# Fitting a minibinder to a Streptomyces DUF6907 protein

A glutamate sits on a strand in the middle of this site, a negative charge among leucine, valine, methionine and phenylalanine side chains. The target is a DUF6907 domain-containing protein from Streptomyces, and the binder is a helical minibinder of 89 residues. All structures and binding outcomes here come from computation, with no experiment behind them.

Target sequence, possibly one domain of the protein: MTETSLPRPECPQWCATDHEPEMPHAAEEGYLHVSAPYRVHLPSHPELDSDRQRDLTLDVVAMQRPGSAPEPARIELSLQGANSRTDESFAVIAGPLALDQALDQLRQAAAALETWRGLLESRPRGD

Starting binder: SLANGKPLTPEEIEEVREKARKLFKNIKRLSKSGEYAAKVLSEENLDRFVEKLAKMPKYAQLYLKELQYKMTKDPEEAVEFVRRFLARQ

Modelled complex:
């Protein structure tokens, strides 16, 4: 017989979580499927140590309750410090309309950053 | 039984504690159950919750992620998740 491999028969192909049969509490709580995260590493302030760097983490999640098929997936966005000691507010994207709206806002944010490029070169006010 | 992974380092335990503390705070803020939620999500129970997660190092972060999922979907489910987790052997 072949050895057990991932994903498990009930895991979506995108699930990167190891749901072993011995996982504690699974019979009562089920499994949370979680994708490999995508991390957006933003520059830290130069006068702060690396523990204050903030990462935006994106992953896909789906709850699978005991005896059921997995629930519809959601995308979660989390803001966590690089030192992992804080967990900031996050957004949840459920469904394709919400994703379109999120993408639109992110594209606009990128455009705003581009328009502000010149402000980073010199003094912000007259001397 | 089988190996459950390497023990958490002190730094990893502190990470788990701080994430759990933040989640407890946020769940209490979002829950409509008031005093009940505060009783379940007490500082004493935070310590117990972290102690139990440290005994399952391979799964500690996954259960924190699950608690976060429940908090964002239904804060009352998150309160009950903690209660059941603490009550379970």
């Amino acid at each position: 017989m072949t050895e057990t491999s991932l994903p498990r028969p009930e895991c979506p192909q995108w699930c990167a979580t190891d749901h072993e049969p011995e996982m504690p509490h699974a019979a009562e709580e089920g499994y949370l499927h979680v994708s490999a995260p995508y991390r957006v590493h933003l520059p830290s302030h130069p006068e702060l140590d690396s523990d204050r760097q903030r990462d935006l983490t994106l992953d896909v999640v789906a709850m699978q309750r005991p005896g059921s098929a997995p629930e519809p997936a959601r995308i979660e966005l989390s803001l966590q410090g690089a030192n992992s000691r804080t967990d900031e507010s996050f957004a949840v994207i459920a469904g394709p309309l919400a994703l379109d709206q999120a993408l639109d806002q992110l594209r606009q944010a990128a455009a705003a950053l581009e328009t502000w490029r010149g402000l980073l070169e010199s003094r912000p006010r007259g001397d | 039984s089988l190996a459950n992974g390497k023990p958490l380092t002190p730094e990893e335990i502190e990470e788990v504690r701080e994430k759990a503390r933040k989640l407890f705070k946020n769940i209490k803020r979002l829950s409509k159950s008031g005093e009940y939620a505060a009783k379940v999500l007490s500082e004493e129970n935070l310590d117990r919750f972290v102690e139990k997660l440290a005994k399952m190092p391979k799964y500690a972060q996954l259960y924190l992620k699950e608690l976060q999922y429940k908090m964002t979907k239904d804060p009352e489910e998150a309160v009950e998740f903690v209660r059941r987790f603490l009550a379970r052997q």

That glutamate is target Glu76. In the starting model, the binder's fourth helix lies across the strands and reaches it with Lys65 and Gln68. A binder loop and the fifth helix meet the acidic target stretch from Asp18 to Glu29, while the first helix sits near target Asp87. Each candidate is made from the best design so far and compared with it.

## The central strands and their acidic border

K58H/K65V/T72R ranks far worse than the starting design. The candidate cannot be placed reliably on the target, so only the old contacts offer clues. Binder Lys58 originally pairs with target Asp18 and Glu20, and binder Lys65 with target Asp59 and Glu76. Valine cannot replace a salt bridge, and a mostly neutral histidine is a poor substitute. T72R also puts a positive charge where threonine hydrogen-bonds to target Arg74. Any of these could contribute.

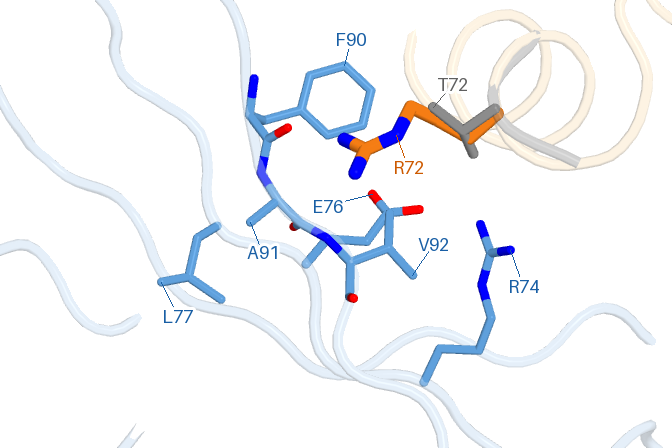
T72R laid onto the earlier pose near target Arg74, Glu76 and Phe90, with the old side chain gray, the new one orange and target residues blue. Dashes in these pictures mark polar contacts in a single prediction; the text goes by what most predictions agree on, which may be fewer bonds.

With Y59I/R88Q, the modelled interface deteriorates sharply, and no dependable binding arrangement emerges. In the starting design, binder Tyr59 hydrogen-bonds to target Glu20 and rests against Met23 and Pro24. Binder Arg88 hydrogen-bonds to target His25 and forms a salt bridge with Glu29. Isoleucine lacks the hydroxyl and glutamine lacks the charge, so both plausibly suit this acidic border less well.

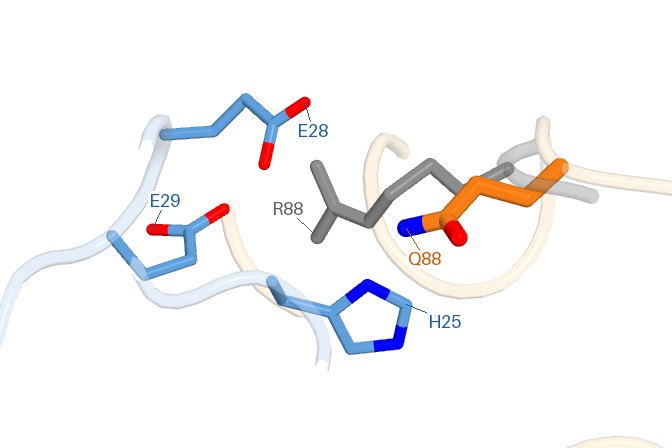
R88Q laid onto the earlier pose beside target His25, Glu28 and Glu29.

E18L/T72K/F81I comes out far behind in the prediction, with its placement uncertain. Binder Glu18 has no lasting contact to lose, whereas Phe81 leans on target Glu29, and binder Thr72 meets target Arg74, Phe90 and Val92. A positive charge near that arginine is again a suspect, although the accompanying mutations prevent a firm conclusion.

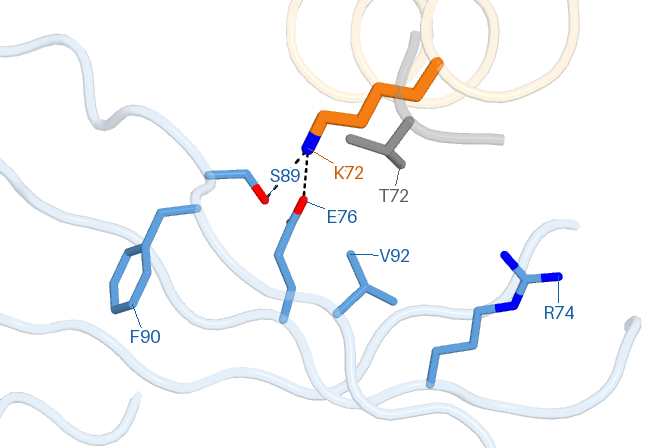
T72K with target Arg74, Glu76, Phe90 and Val92.

K19R/Y63I/K65A is computed to be strongly unfavorable, and its new contacts cannot be trusted. Binder Lys19 only grazes target Gln80 beforehand. Binder Tyr63, however, covers target Met23 and His25 and hydrogen-bonds to the Pro24 backbone, a bond that an isoleucine side chain cannot make. Alanine at binder position 65 also removes the partner of target Asp59 and Glu76. The starting design stays in place.

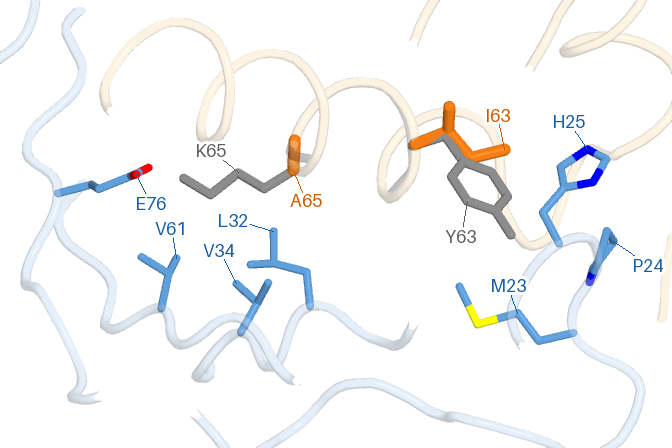
K65A and Y63I laid onto the earlier pose near target Met23, Pro24, His25, Leu32 and Glu76.

## The target loop around Arg85

Predicted affinity increases with V16I/Q61E. Neither original residue has a steady partner on the target. Binder Glu61 now forms a salt bridge with target Arg85, while binder Ile16 just brushes target Thr86. On the binder's first helix, Glu12 also pairs with that arginine and Glu15 hydrogen-bonds to its backbone. Engaging this loop appears to outweigh the loss of contact between binder Met71 and Thr72 and target Phe90. Both mutations are carried forward.

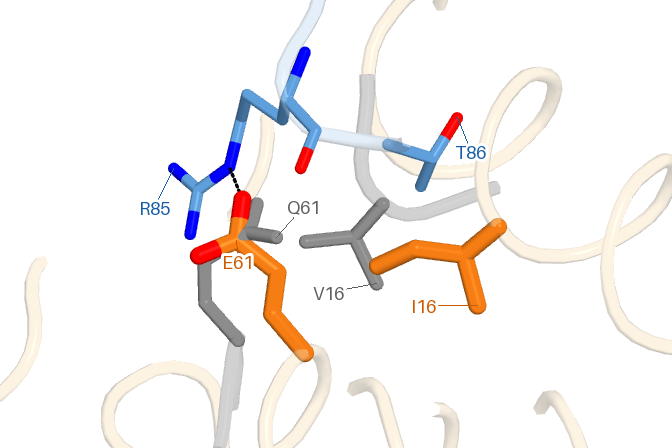
Q61E and V16I beside target Arg85 and Thr86.

L8Q/M56W/E61S ranks worse than the best design so far. Binder Trp56 keeps methionine's contact with target Pro24 and extends to His25. But binder Ser61 and Gln8 no longer reach target Arg85, and the links to it from binder Glu12 and Glu15 disappear too. The extra aromatic surface probably does not make up for releasing this loop.

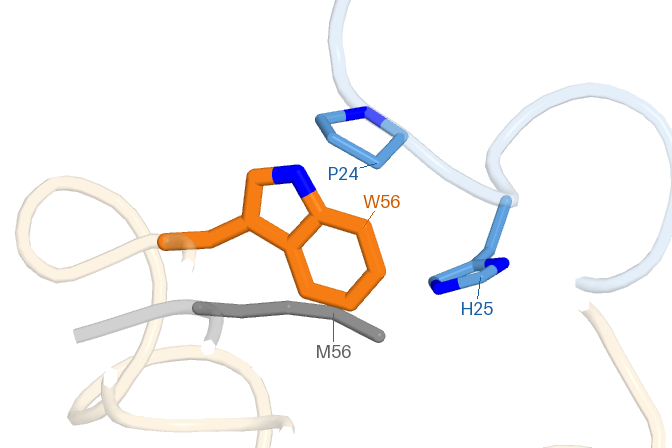
M56W next to target Pro24 and His25.

## The binder's fourth helix and its surroundings

For L62R/Q68L/T72M, predicted affinity decreases steeply, and the model finds no convincing pose. Before the change, binder Leu62 nestles among target Thr17, Met23 and Leu32, a largely nonpolar setting that may accommodate arginine badly. The other mutations remove the hydrogen bonds from binder Gln68 to target Glu76 and from binder Thr72 to target Arg74. Their separate costs are unknown.

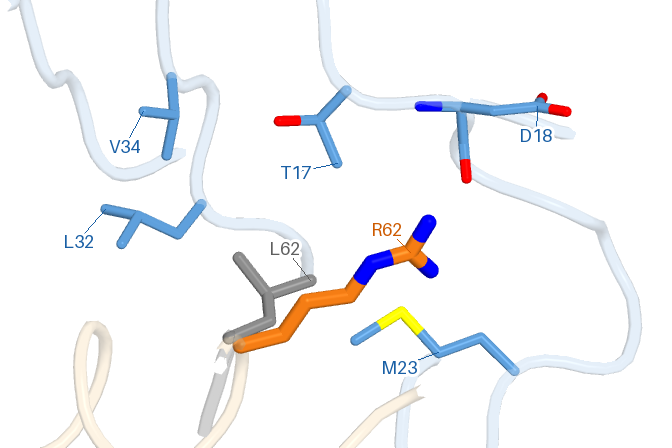
L62R laid onto the earlier pose among target Thr17, Asp18, Met23 and Leu32.

K70Y/V82I falls far behind in the prediction and also lacks a reliable placement. The old contacts do not explain this: binder Lys70 sits near the like charge of target Arg65, and binder Val82 makes no consistent contact with the target.

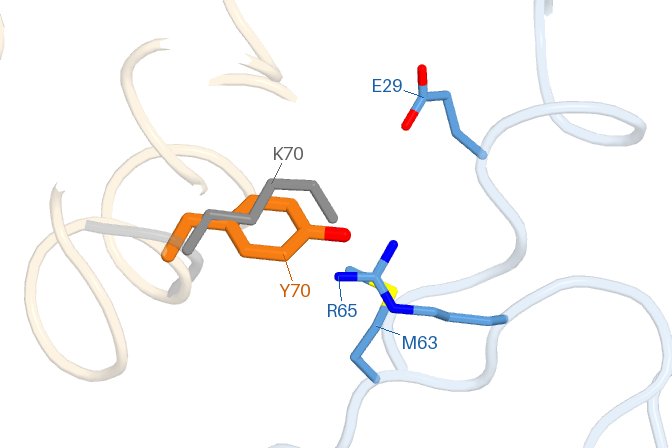
K70Y with target Glu29, Met63 and Arg65.

The modelled interface improves with E66R/Q68Y/K70Y. Binder Glu66 starts close to the like charge of target Glu29. Its replacement, Arg66, forms salt bridges with target Glu22 and Glu29 and hydrogen-bonds to the backbone of Glu29 and Gly30. Binder Tyr68 trades glutamine's hydrogen bond to target Glu76 for broad contact with Glu76, Ser89 and Val92, plus a bond to the Ala91 backbone. Binder Tyr70 settles against target Met63.

Better charge matching and more aromatic coverage are likely reasons, even though binder Lys19 loses its polar links to target Asp87 and binder Met56 leaves target Pro24. Since K70Y also appears in the previous candidate, that result cannot mean tyrosine is simply excluded here. All three mutations are kept.

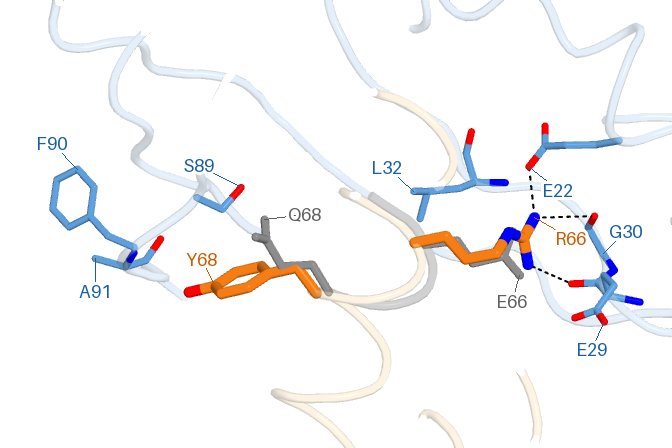
E66R and Q68Y with target Glu22, Glu29, Gly30, Ser89 and Ala91.

A3E/R48K comes out ahead in the prediction, and both mutations join the best design so far. Neither position, in an early binder loop and the third helix respectively, holds a target contact before or after. Around target Glu29, binder Arg84 gains some packing, Arg88 loses some, and Arg66 gives up its salt bridge. These shifts do not explain the gain, which may be indirect.

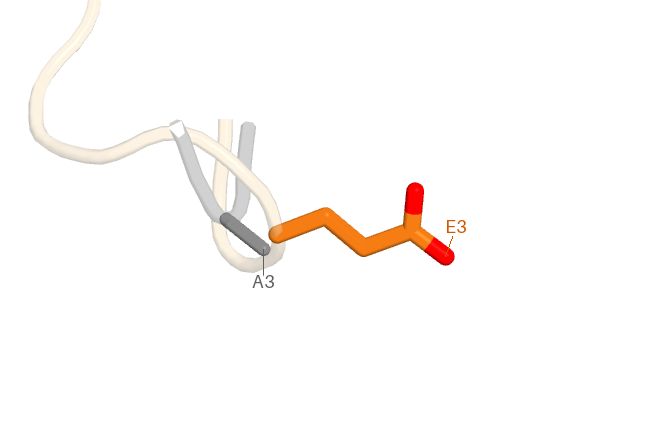
A3E on the binder, with no target residue near enough to be drawn.

K65L/K73L ranks far worse. Binder Leu65 touches target Leu32 and Val34, but it cannot reproduce lysine's salt bridges to target Asp59 and Glu76. Binder position 73 only skims the target with either side chain, which makes K65L the likelier cause. Lysine seems well suited because its carbon chain lies against the nonpolar surface while its tip meets the acids. The pairing of binder Glu12 with target Arg85 is lost as well.

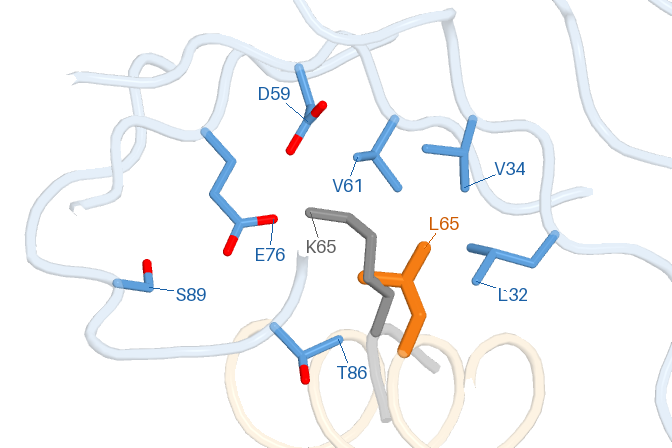
K65L among target Leu32, Val34, Asp59 and Glu76.

K19R/Y68R is computed to be highly unfavorable. Binder Arg68 gains a salt bridge to target Glu76 and contact with Phe90, but gives up tyrosine's interactions with target Ser89, Ala91 and Val92. Binder Arg19 only grazes the target, where lysine lies against target Asp87 and Glu88. Binder Glu12 and Lys22 also lose their salt bridges to target Arg85 and Glu88, respectively. The new charge pair apparently cannot repay the lost ring and the looser first helix.

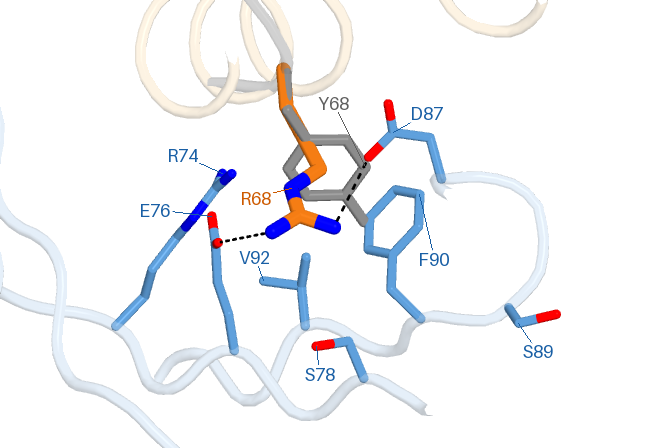
Y68R near target Glu76, Ser89, Phe90 and Val92.

## The binder's first and fourth helices together

With E12Q/R66K, predicted affinity decreases. Binder Gln12 loses the hold that glutamate has on target Arg85. Binder Lys66 still pairs with target Glu22 and bonds to the Gly30 backbone, but misses the Glu29 backbone, perhaps because its tip spans less than arginine's. The whole pose also shifts, so neither conservative mutation can be singled out.

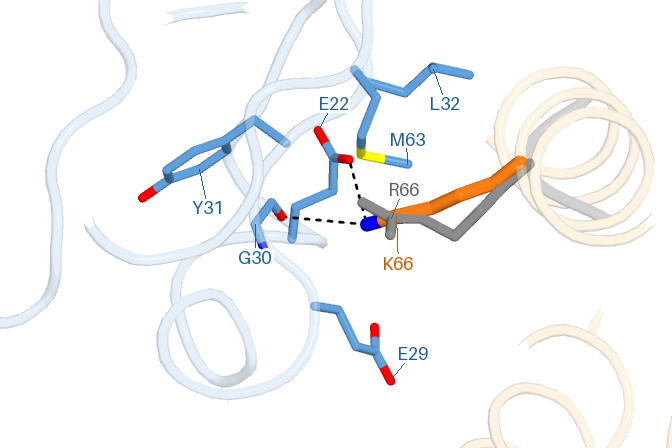
R66K with target Glu22, Glu29, Gly30 and Leu32.

The modelled interface deteriorates markedly with E12L/Y59F/Y69H. Much of the packing survives, but each mutation removes a polar interaction. Binder Leu12 touches target Arg85 without a salt bridge, and binder Phe59 touches target Asp18 without a hydrogen bond. Binder His69 stays against target Leu32 and Met63, but bonds to target Arg74 in place of Glu71. This suggests that at least some of the original polar groups matter.

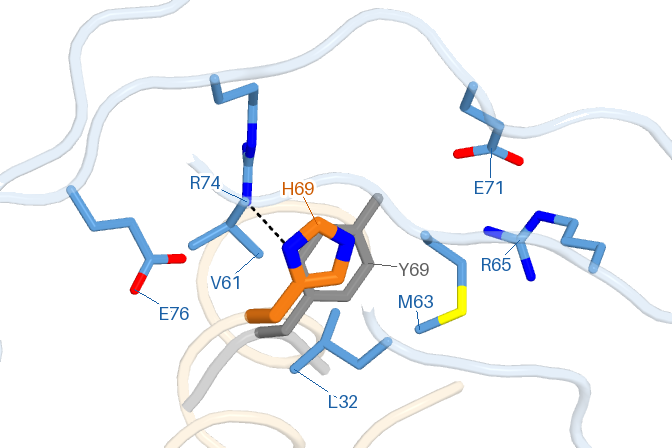
Y69H among target Leu32, Met63, Glu71 and Arg74.

E15D/Y68F ranks about level with the best design so far and is not adopted. Binder Phe68 loses the hydrogen bond to target Ala91, yet keeps the ring's other contacts and adds target Phe90. Binder Asp15 hydrogen-bonds to target Ser84, which glutamate simply rests against. The ring at position 68 therefore seems more important than its hydroxyl, though the two mutations could offset each other.

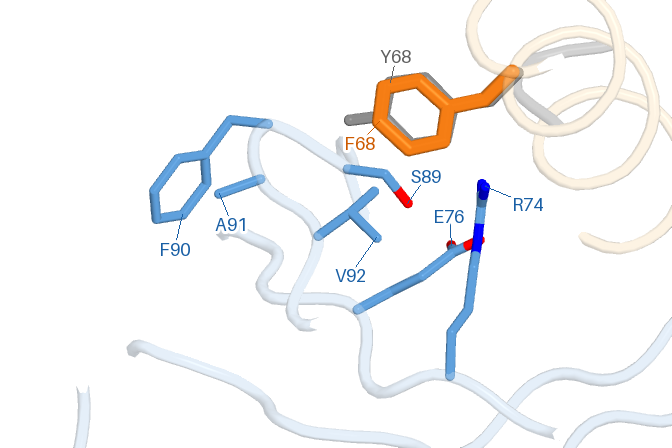
Y68F with target Glu76, Ser89, Phe90, Ala91 and Val92.

L62V/R66W/E77W comes out far behind in the prediction. The shorter binder Val62 keeps contact with target Glu22 but loses Thr17 and Leu32. Binder Trp66 spreads over target Glu29 through Leu32 and Met63, at the cost of arginine's salt bridge and backbone hydrogen bonds. Binder Trp77 touches target Pro66, where glutamate pairs with target Arg65. Added bulk appears to be a poor exchange for these matched charges.

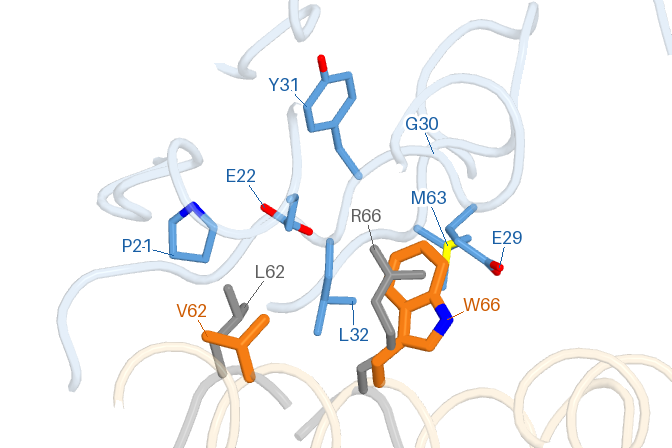
R66W and L62V near target Glu22, Glu29, Tyr31, Leu32 and Met63.

## The interface as a whole

The best design overall carries A3E/V16I/R48K/Q61E/E66R/Q68Y/K70Y. It ranks far better than the start, and its interface is predicted with confidence.

Final binder: SLENGKPLTPEEIEEIREKARKLFKNIKRLSKSGEYAAKVLSEENLDKFVEKLAKMPKYAELYLKRLYYYMTKDPEEAVEFVRRFLARQ

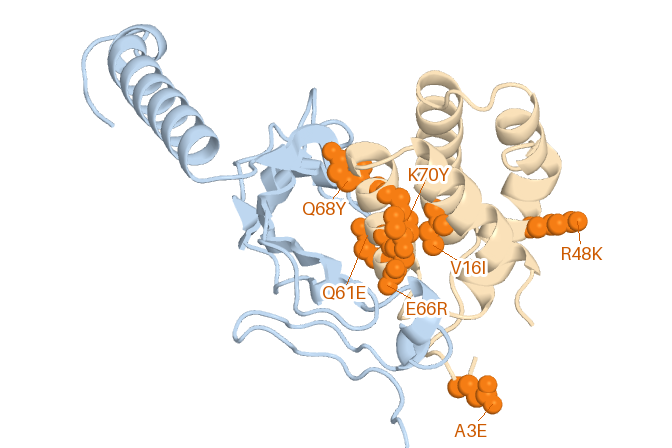
The final complex, with the target pale blue, the binder pale orange and side chains that differ from the start as orange spheres.

Because every candidate combines mutations, preferences at single positions remain inferences. On the binder's fourth helix, the predictions favor lysine at 65 for target Asp59 and Glu76, and arginine at 66 for target Glu22 and the backbone of Glu29 and Gly30. Around these, they favor leucine at 62, tyrosine or phenylalanine at 68, tyrosine at 69 and a small polar threonine at 72. At the edges, the preferred binder offers Glu12 and Glu77 to target Arg85 and Arg65, Tyr59 and Tyr63 to the target segment from Asp18 to Pro21, and Arg84 and Arg88 to target Glu29.

The predictions disfavor candidates that remove the charge at binder position 65, put a long or positive side chain at 72, replace the ring at 68 with arginine, or break the link between binder Glu12 and target Arg85. They favor a binder that covers the nonpolar strand surface while still giving the surrounding charges a partner.